How does a helical binder grip a surface made largely of loops, where greasy side chains lie among charges and exposed backbone? It has to cover the hydrophobic groups while offering partners to the polar ones it takes away from water. That is the problem an 80-residue minibinder faces at this site on the heme-degrading monooxygenase HmoA from Variovorax. All structures and effects here are computed, not measured, and come from comparing predicted interfaces.

The target sequence: MIKHIVMWKLRGETPEQRRQNAGQLAESFHSLRGRIPGLLHLEIGIDTSGVDYACDVVLYSEFASQADLEAYASHPEHLRVKREVGNLRIARHQVDYFTTRLAA

The starting binder: NAAAAEEEAEENEPFTEEELRQMQRMVRRIEDLYERGDARGAIMYIMMLLRAGGLSPQQRRTLRDIMREIMQQEMAAAMQ

Each candidate is built from the reference, the best design so far, and compared with it. Substitutions are always in the binder.

What happens when Glu31Asp shortens an acid in helix 2? Predicted affinity falls sharply. The glutamate lies against target Met1, forms a salt bridge with Lys3 and hydrogen-bonds to Thr99, despite the like charge of Glu62 nearby. Lost reach may matter in this setting, but the candidate cannot be placed reliably on the target, so its contacts are unknown.

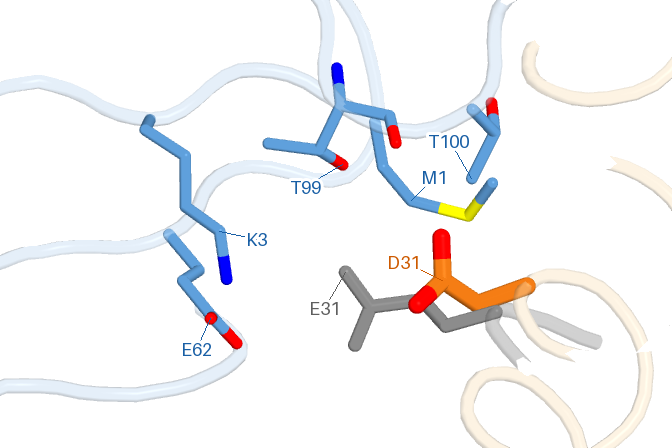
Glu31Asp near target Met1, Lys3, Glu62 and Thr99, with the old side chain gray, the new one orange and target residues blue. Throughout, dashed lines are the polar contacts of just the one model drawn; some don't hold up in repeat predictions, and the text doesn't count them.

Does removing a methyl group in helix 4, through Thr62Ser, make a difference? The modelled interaction gets stronger, and this becomes the reference. Threonine rests on target Ala64, whereas serine only grazes Gly38 and Ala64. Less direct contact is favored here, perhaps because a smaller residue lets the helix settle more comfortably against these loops.

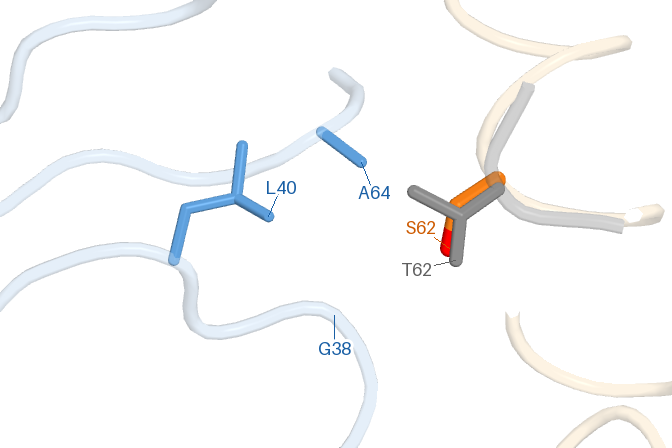
Thr62Ser beside target Gly38, Leu40 and Ala64.

How does Met23Trp, a large ring in helix 2, fare? The predicted effect is strongly negative. Both side chains meet target Leu40, but the surroundings shift. Binder Pro14 loses target Gly34 and Ile36, binder Phe15 trades Gly38 for Pro37, and binder Arg28 approaches both Glu62 and the like-charged Lys3 of the target. The rigid indole may disturb a fit that flexible methionine allows.

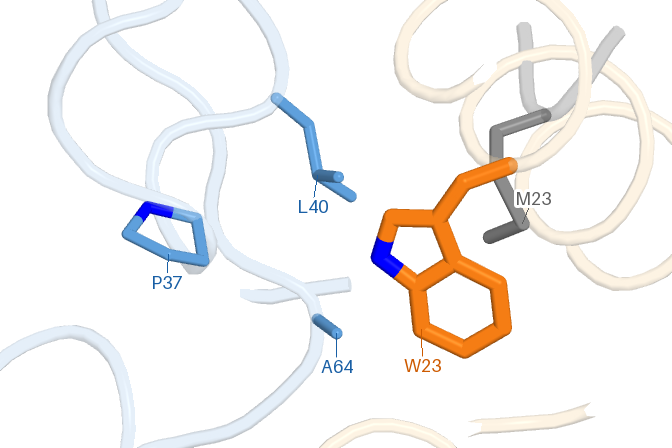
Met23Trp with target Pro37, Leu40 and Ala64.

What about Pro14Tyr, in the loop after helix 1? It is predicted to diminish binding. Proline nestles along the target loop from Gly34 to Pro37, while tyrosine engages only Arg35, with a hydrogen bond. Binder Phe15 also leaves target Leu40. New hydrogen bonds from helix 4 to target Asp68 apparently fail to repay the lost packing.

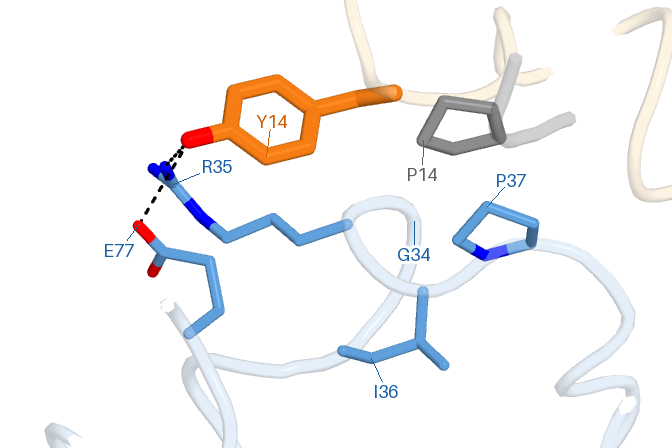
Pro14Tyr against target Gly34, Arg35, Ile36 and Pro37.

And if Glu35Asp trims an acid further along helix 2? The modelled interaction gets much weaker. Glutamate sits against target Thr99 and Leu102, and its backbone hydrogen-bonds to that of Leu102. Aspartate keeps the charge but merely skims Thr100 to Leu102, suggesting that charge alone cannot hold this stretch of the target.

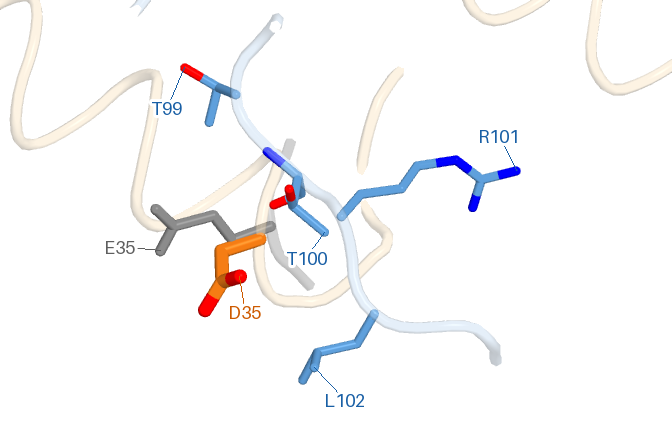
Glu35Asp alongside target Thr99, Thr100, Arg101 and Leu102.

What does a long, flexible side chain do in helix 4, with Ser62Met? Predicted affinity drops steeply. Methionine makes fuller contact than serine, reaching target Pro37, Gly38 and Ala64, but binder Pro14 loses Gly34, Ile36 and Pro37. The added bulk seems to compete with the binder's own loop for the same patch.

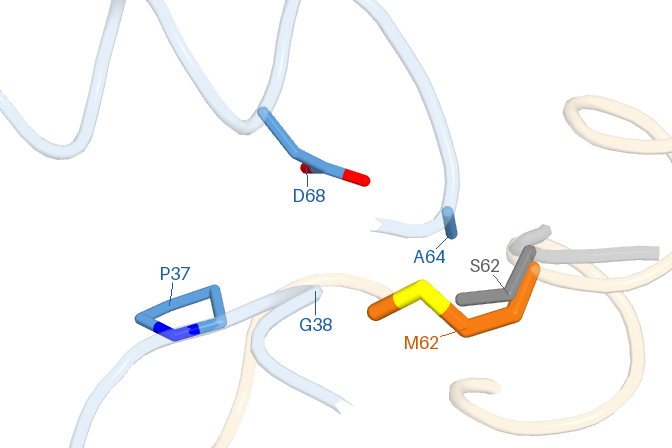
Ser62Met among target Pro37, Gly38, Ala64 and Asp68.

How does swapping a helix 4 acid for an aromatic ring, Glu69Phe, turn out? It is predicted to diminish binding greatly. Glutamate touches target Ser65 and Phe98 and hydrogen-bonds to the backbone of Gln66. Phenylalanine keeps only Phe98, which binder Gln73 now loses. A phenyl ring cannot replace that hydrogen bond, and a new one from binder Asp65 to target Ser65 appears not to compensate.

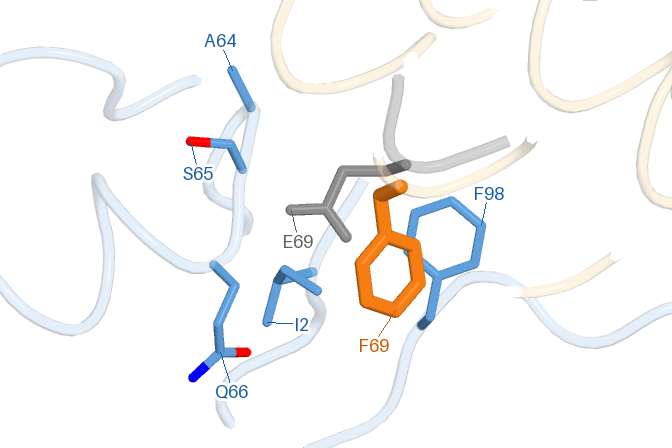
Glu69Phe with target Ser65, Gln66 and Phe98.

What follows from reversing a charge in helix 4 with Asp65Lys? The predicted effect is negative. Lysine keeps the contact with target Ser65 and turns a repulsion with target Asp68 into a salt bridge, so the local contacts do not explain the result. Further away, binder Met23 loses target Leu40, which may contribute.

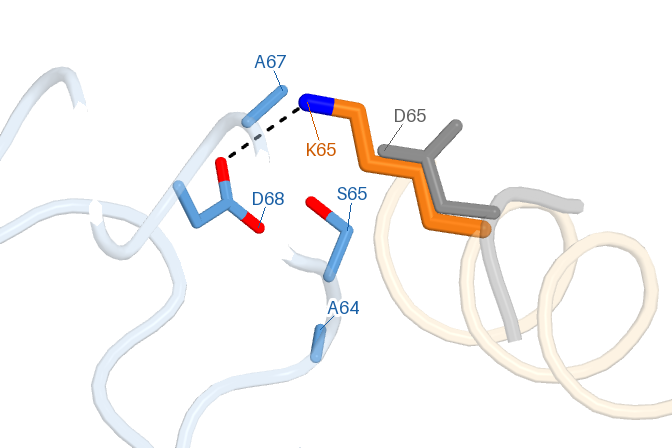
Asp65Lys facing target Ser65 and Asp68.

What if Ser62Tyr puts a phenol ring on helix 4? Predicted affinity falls a long way. Serine's light touch on target Gly38 and Ala64 gives way to a complex too uncertain to interpret. Crowding is a plausible cause, since threonine and methionine also do less well than serine.

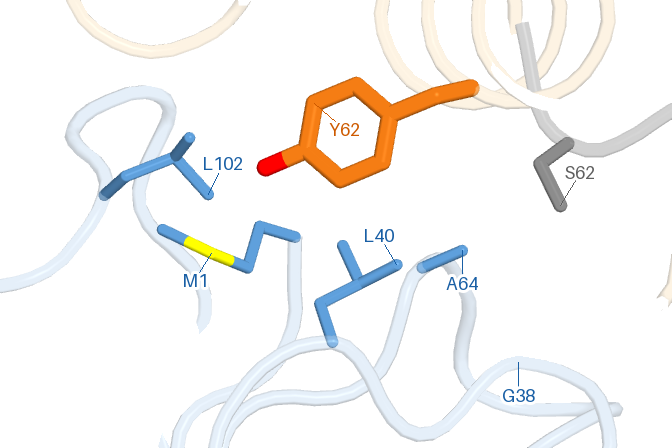
Ser62Tyr with target Met1, Gly38, Leu40 and Ala64.

Where does Glu69Asn, a shorter and neutral side chain in helix 4, lead? The modelled interaction gets far weaker. Asparagine still meets target Phe98 but gives up Ser65 and the hydrogen bond to the Gln66 backbone, and binder Glu35 stops packing against target Leu102. Phenylalanine loses the same local contacts, which suggests that this spot prefers a carboxylate, a strong hydrogen-bond acceptor.

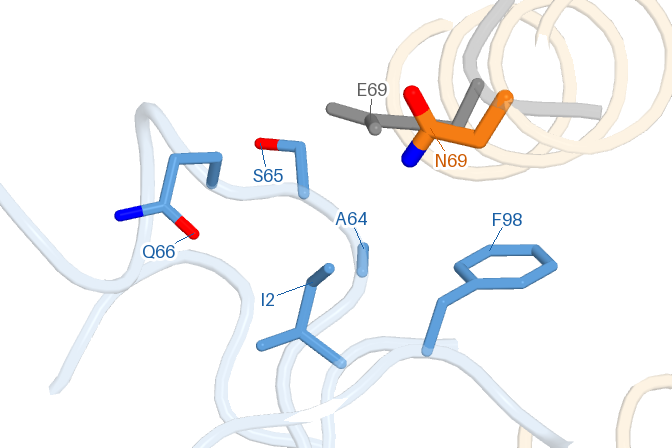
Glu69Asn near target Ser65, Gln66 and Phe98.

What comes of Asn12Trp, in helix 1? Predicted binding is essentially unchanged, and the reference stays. Asparagine hardly reaches target Pro37, while tryptophan lies across Ala67 and Ala71. Among other shifts, binder Gln24 gains target His41 and binder Phe15 loses Leu40, so gains and losses may cancel.

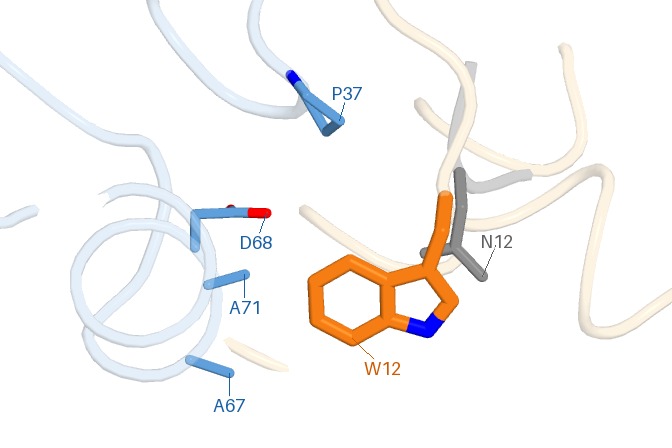
Asn12Trp near target Pro37, Ala67 and Ala71.

How does helix 2 respond to the hydrophobic substitution Glu35Leu? The modelled interaction gets weaker. Leucine preserves the contact with target Thr99 and the backbone hydrogen bond to Leu102, but gives up glutamate's packing against Leu102. Retaining part of the arrangement may be why it costs less than aspartate does.

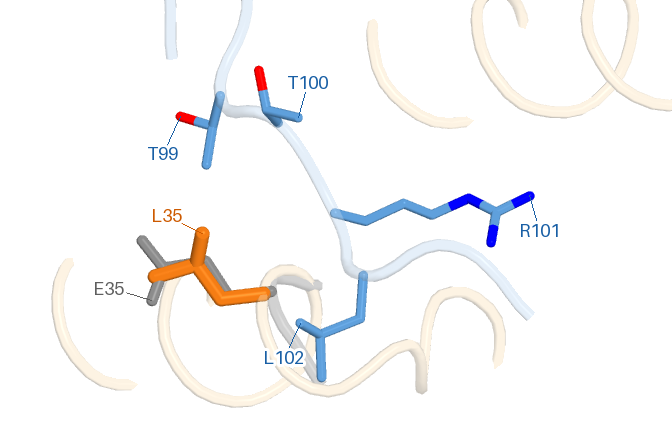
Glu35Leu beside target Thr99, Arg101 and Leu102.

What happens when Glu69Asp takes one carbon out of a helix 4 acid? Predicted affinity rises, and Asp69 joins Ser62 in the reference. Aspartate keeps target Ser65, Phe98 and the hydrogen bond to the Gln66 backbone. The similarly sized asparagine keeps only Phe98, so the charge seems important. Elsewhere, binder Ile70 gains target Met1, while binder Phe15 and Met23 leave target Leu40 and binder Asp65 leaves target Ser65. The shorter acid may draw this part of the helix closer, though the contacts do not settle why it is preferred.

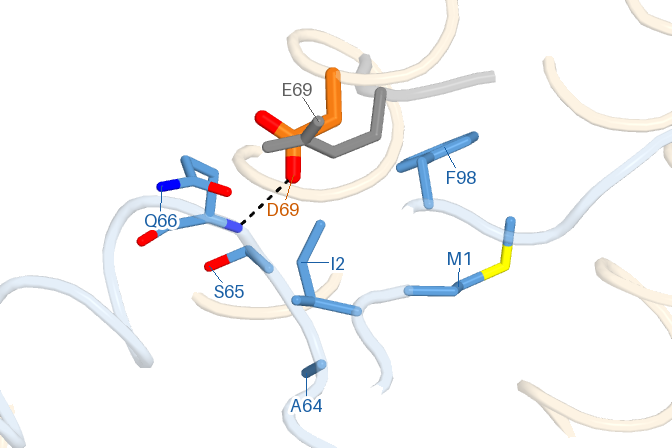
Glu69Asp with target Met1, Ser65, Gln66 and Phe98.

How does the combination Phe15Pro + Glu31Asp + Asp65Gly + Ile66Tyr fare? It is predicted to boost binding, and all four substitutions pass into the reference. In helix 4, Ile66 rests on target Met1 and Ala64, whereas tyrosine covers Met1 and Phe98 and hydrogen-bonds to the Met1 backbone. Binder Asp31 also bonds to that backbone and keeps the bond to Thr99, giving up both the Lys3 salt bridge and the repulsion from target Glu62. Binder Gly65 removes the like charge beside target Asp68. In the loop, Pro15 only brushes target Gly34 to Pro37, where phenylalanine leaned on Gly38.

Other contacts move too: binder Asn12 reaches target His75 and binder Met23 regains Leu40, while binder Pro14 and Ile30 lose some packing. No single substitution can take the credit. Still, Glu31Asp alone is heavily penalized in the starting binder, so its effect appears to depend on the residues around it.

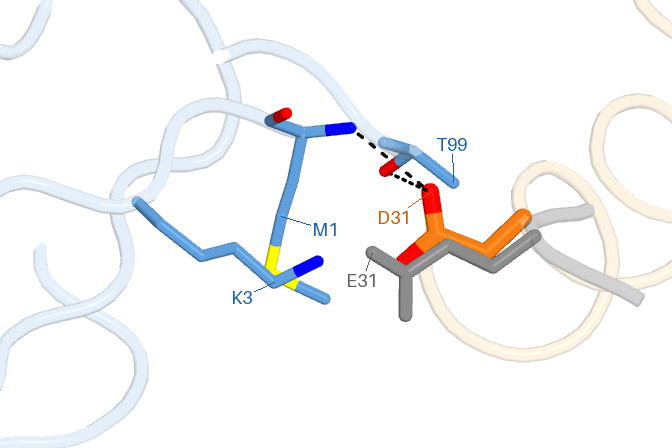
Glu31Asp with target Met1, Lys3 and Thr99.

What does Asp31Thr + Tyr34Ala + Tyr66Trp + Glu74Gln do? The predicted effect is large and negative. Thr31 loses the hydrogen bonds to target Met1 and Thr99. Trp66 lies against target Met1, Leu40 and Ala64, without tyrosine's backbone bond or its contact with Phe98. Ala34 makes a backbone hydrogen bond to target Arg101 but has no ring to cover Phe98, Thr99 and Arg101, and Gln74 gives up the salt bridge to that arginine. Binder Asn12 also leaves target His75. Any of these losses could matter, and their shares cannot be separated.

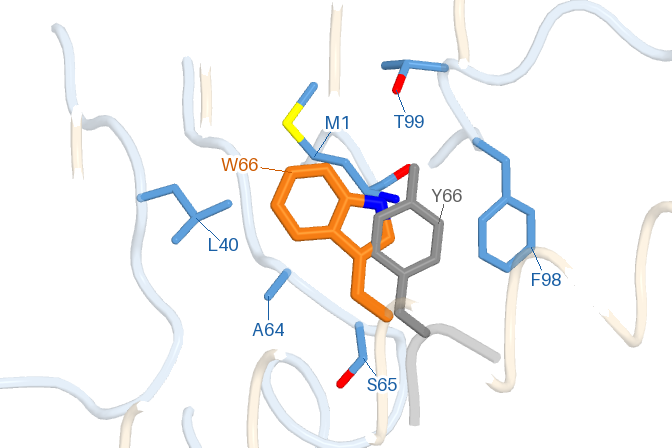
Tyr66Trp among target Met1, Leu40, Ala64 and Phe98.

What about Glu13Asp + Asp31Gly + Tyr66His + Ile70Pro? Predicted affinity falls steeply, and no trustworthy arrangement of the complex emerges. In the reference, Glu13 only skims target Pro37, Asp31 and Tyr66 bond to the target's Met1 backbone, and Ile70 rests on target Phe98. Glycine has no side chain to make such a bond, and both glycine and proline tend to destabilize helices. These are plausible causes, but none is tested alone.

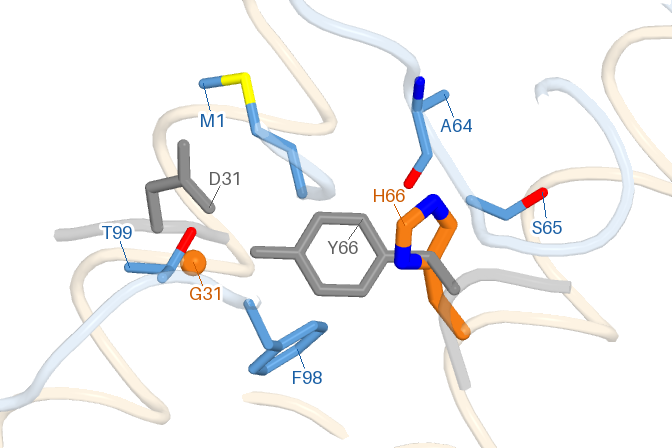
Tyr66His and Asp31Gly, laid onto the reference's pose, near target Met1, Phe98 and Thr99.

The best design overall carries Phe15Pro + Glu31Asp + Thr62Ser + Asp65Gly + Ile66Tyr + Glu69Asp. Its modelled interaction is far stronger than that of the starting binder, and its interface is predicted with confidence.

Its sequence: NAAAAEEEAEENEPPTEEELRQMQRMVRRIDDLYERGDARGAIMYIMMLLRAGGLSPQQRRSLRGYMRDIMQQEMAAAMQ

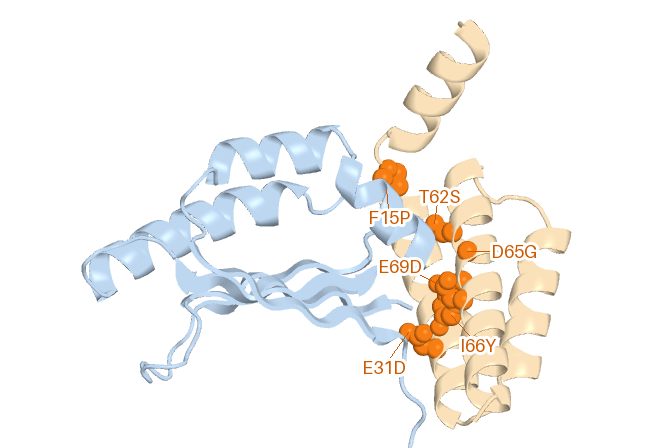
The whole final complex, with the target pale blue, the binder pale orange and the side chains that differ from the start as orange spheres.

So what does this target want from a binder? The predictions favor two helices that cover target Met1, Leu40 and Phe98 while hydrogen-bonding to exposed backbone nearby. On helix 2, hydrophobic Leu20, Met23 and Val27 surround target Leu40, and Gln24 bonds to its backbone. Further along, the ring of binder Tyr34 and the long acid Glu35 hold the target stretch from Phe98 to Leu102. Binder Asp31 and Tyr66 both bond to the Met1 backbone, though they are supported only as part of a set that includes Pro15 and Gly65.

On helix 4, the predictions favor a small polar residue at 62, where serine ends up bonded to target Asp68, and an acid at 69, preferably aspartate, for the target's Gln66 backbone. Binder Ile70 and Gln73 help cover target Phe98, and Glu74 pairs with target Arg101. The predictions count against extra bulk at binder positions 14, 23 and 62, a shorter acid or a leucine at 35, a neutral side chain at 69, and lysine at 65, despite the salt bridge it offers.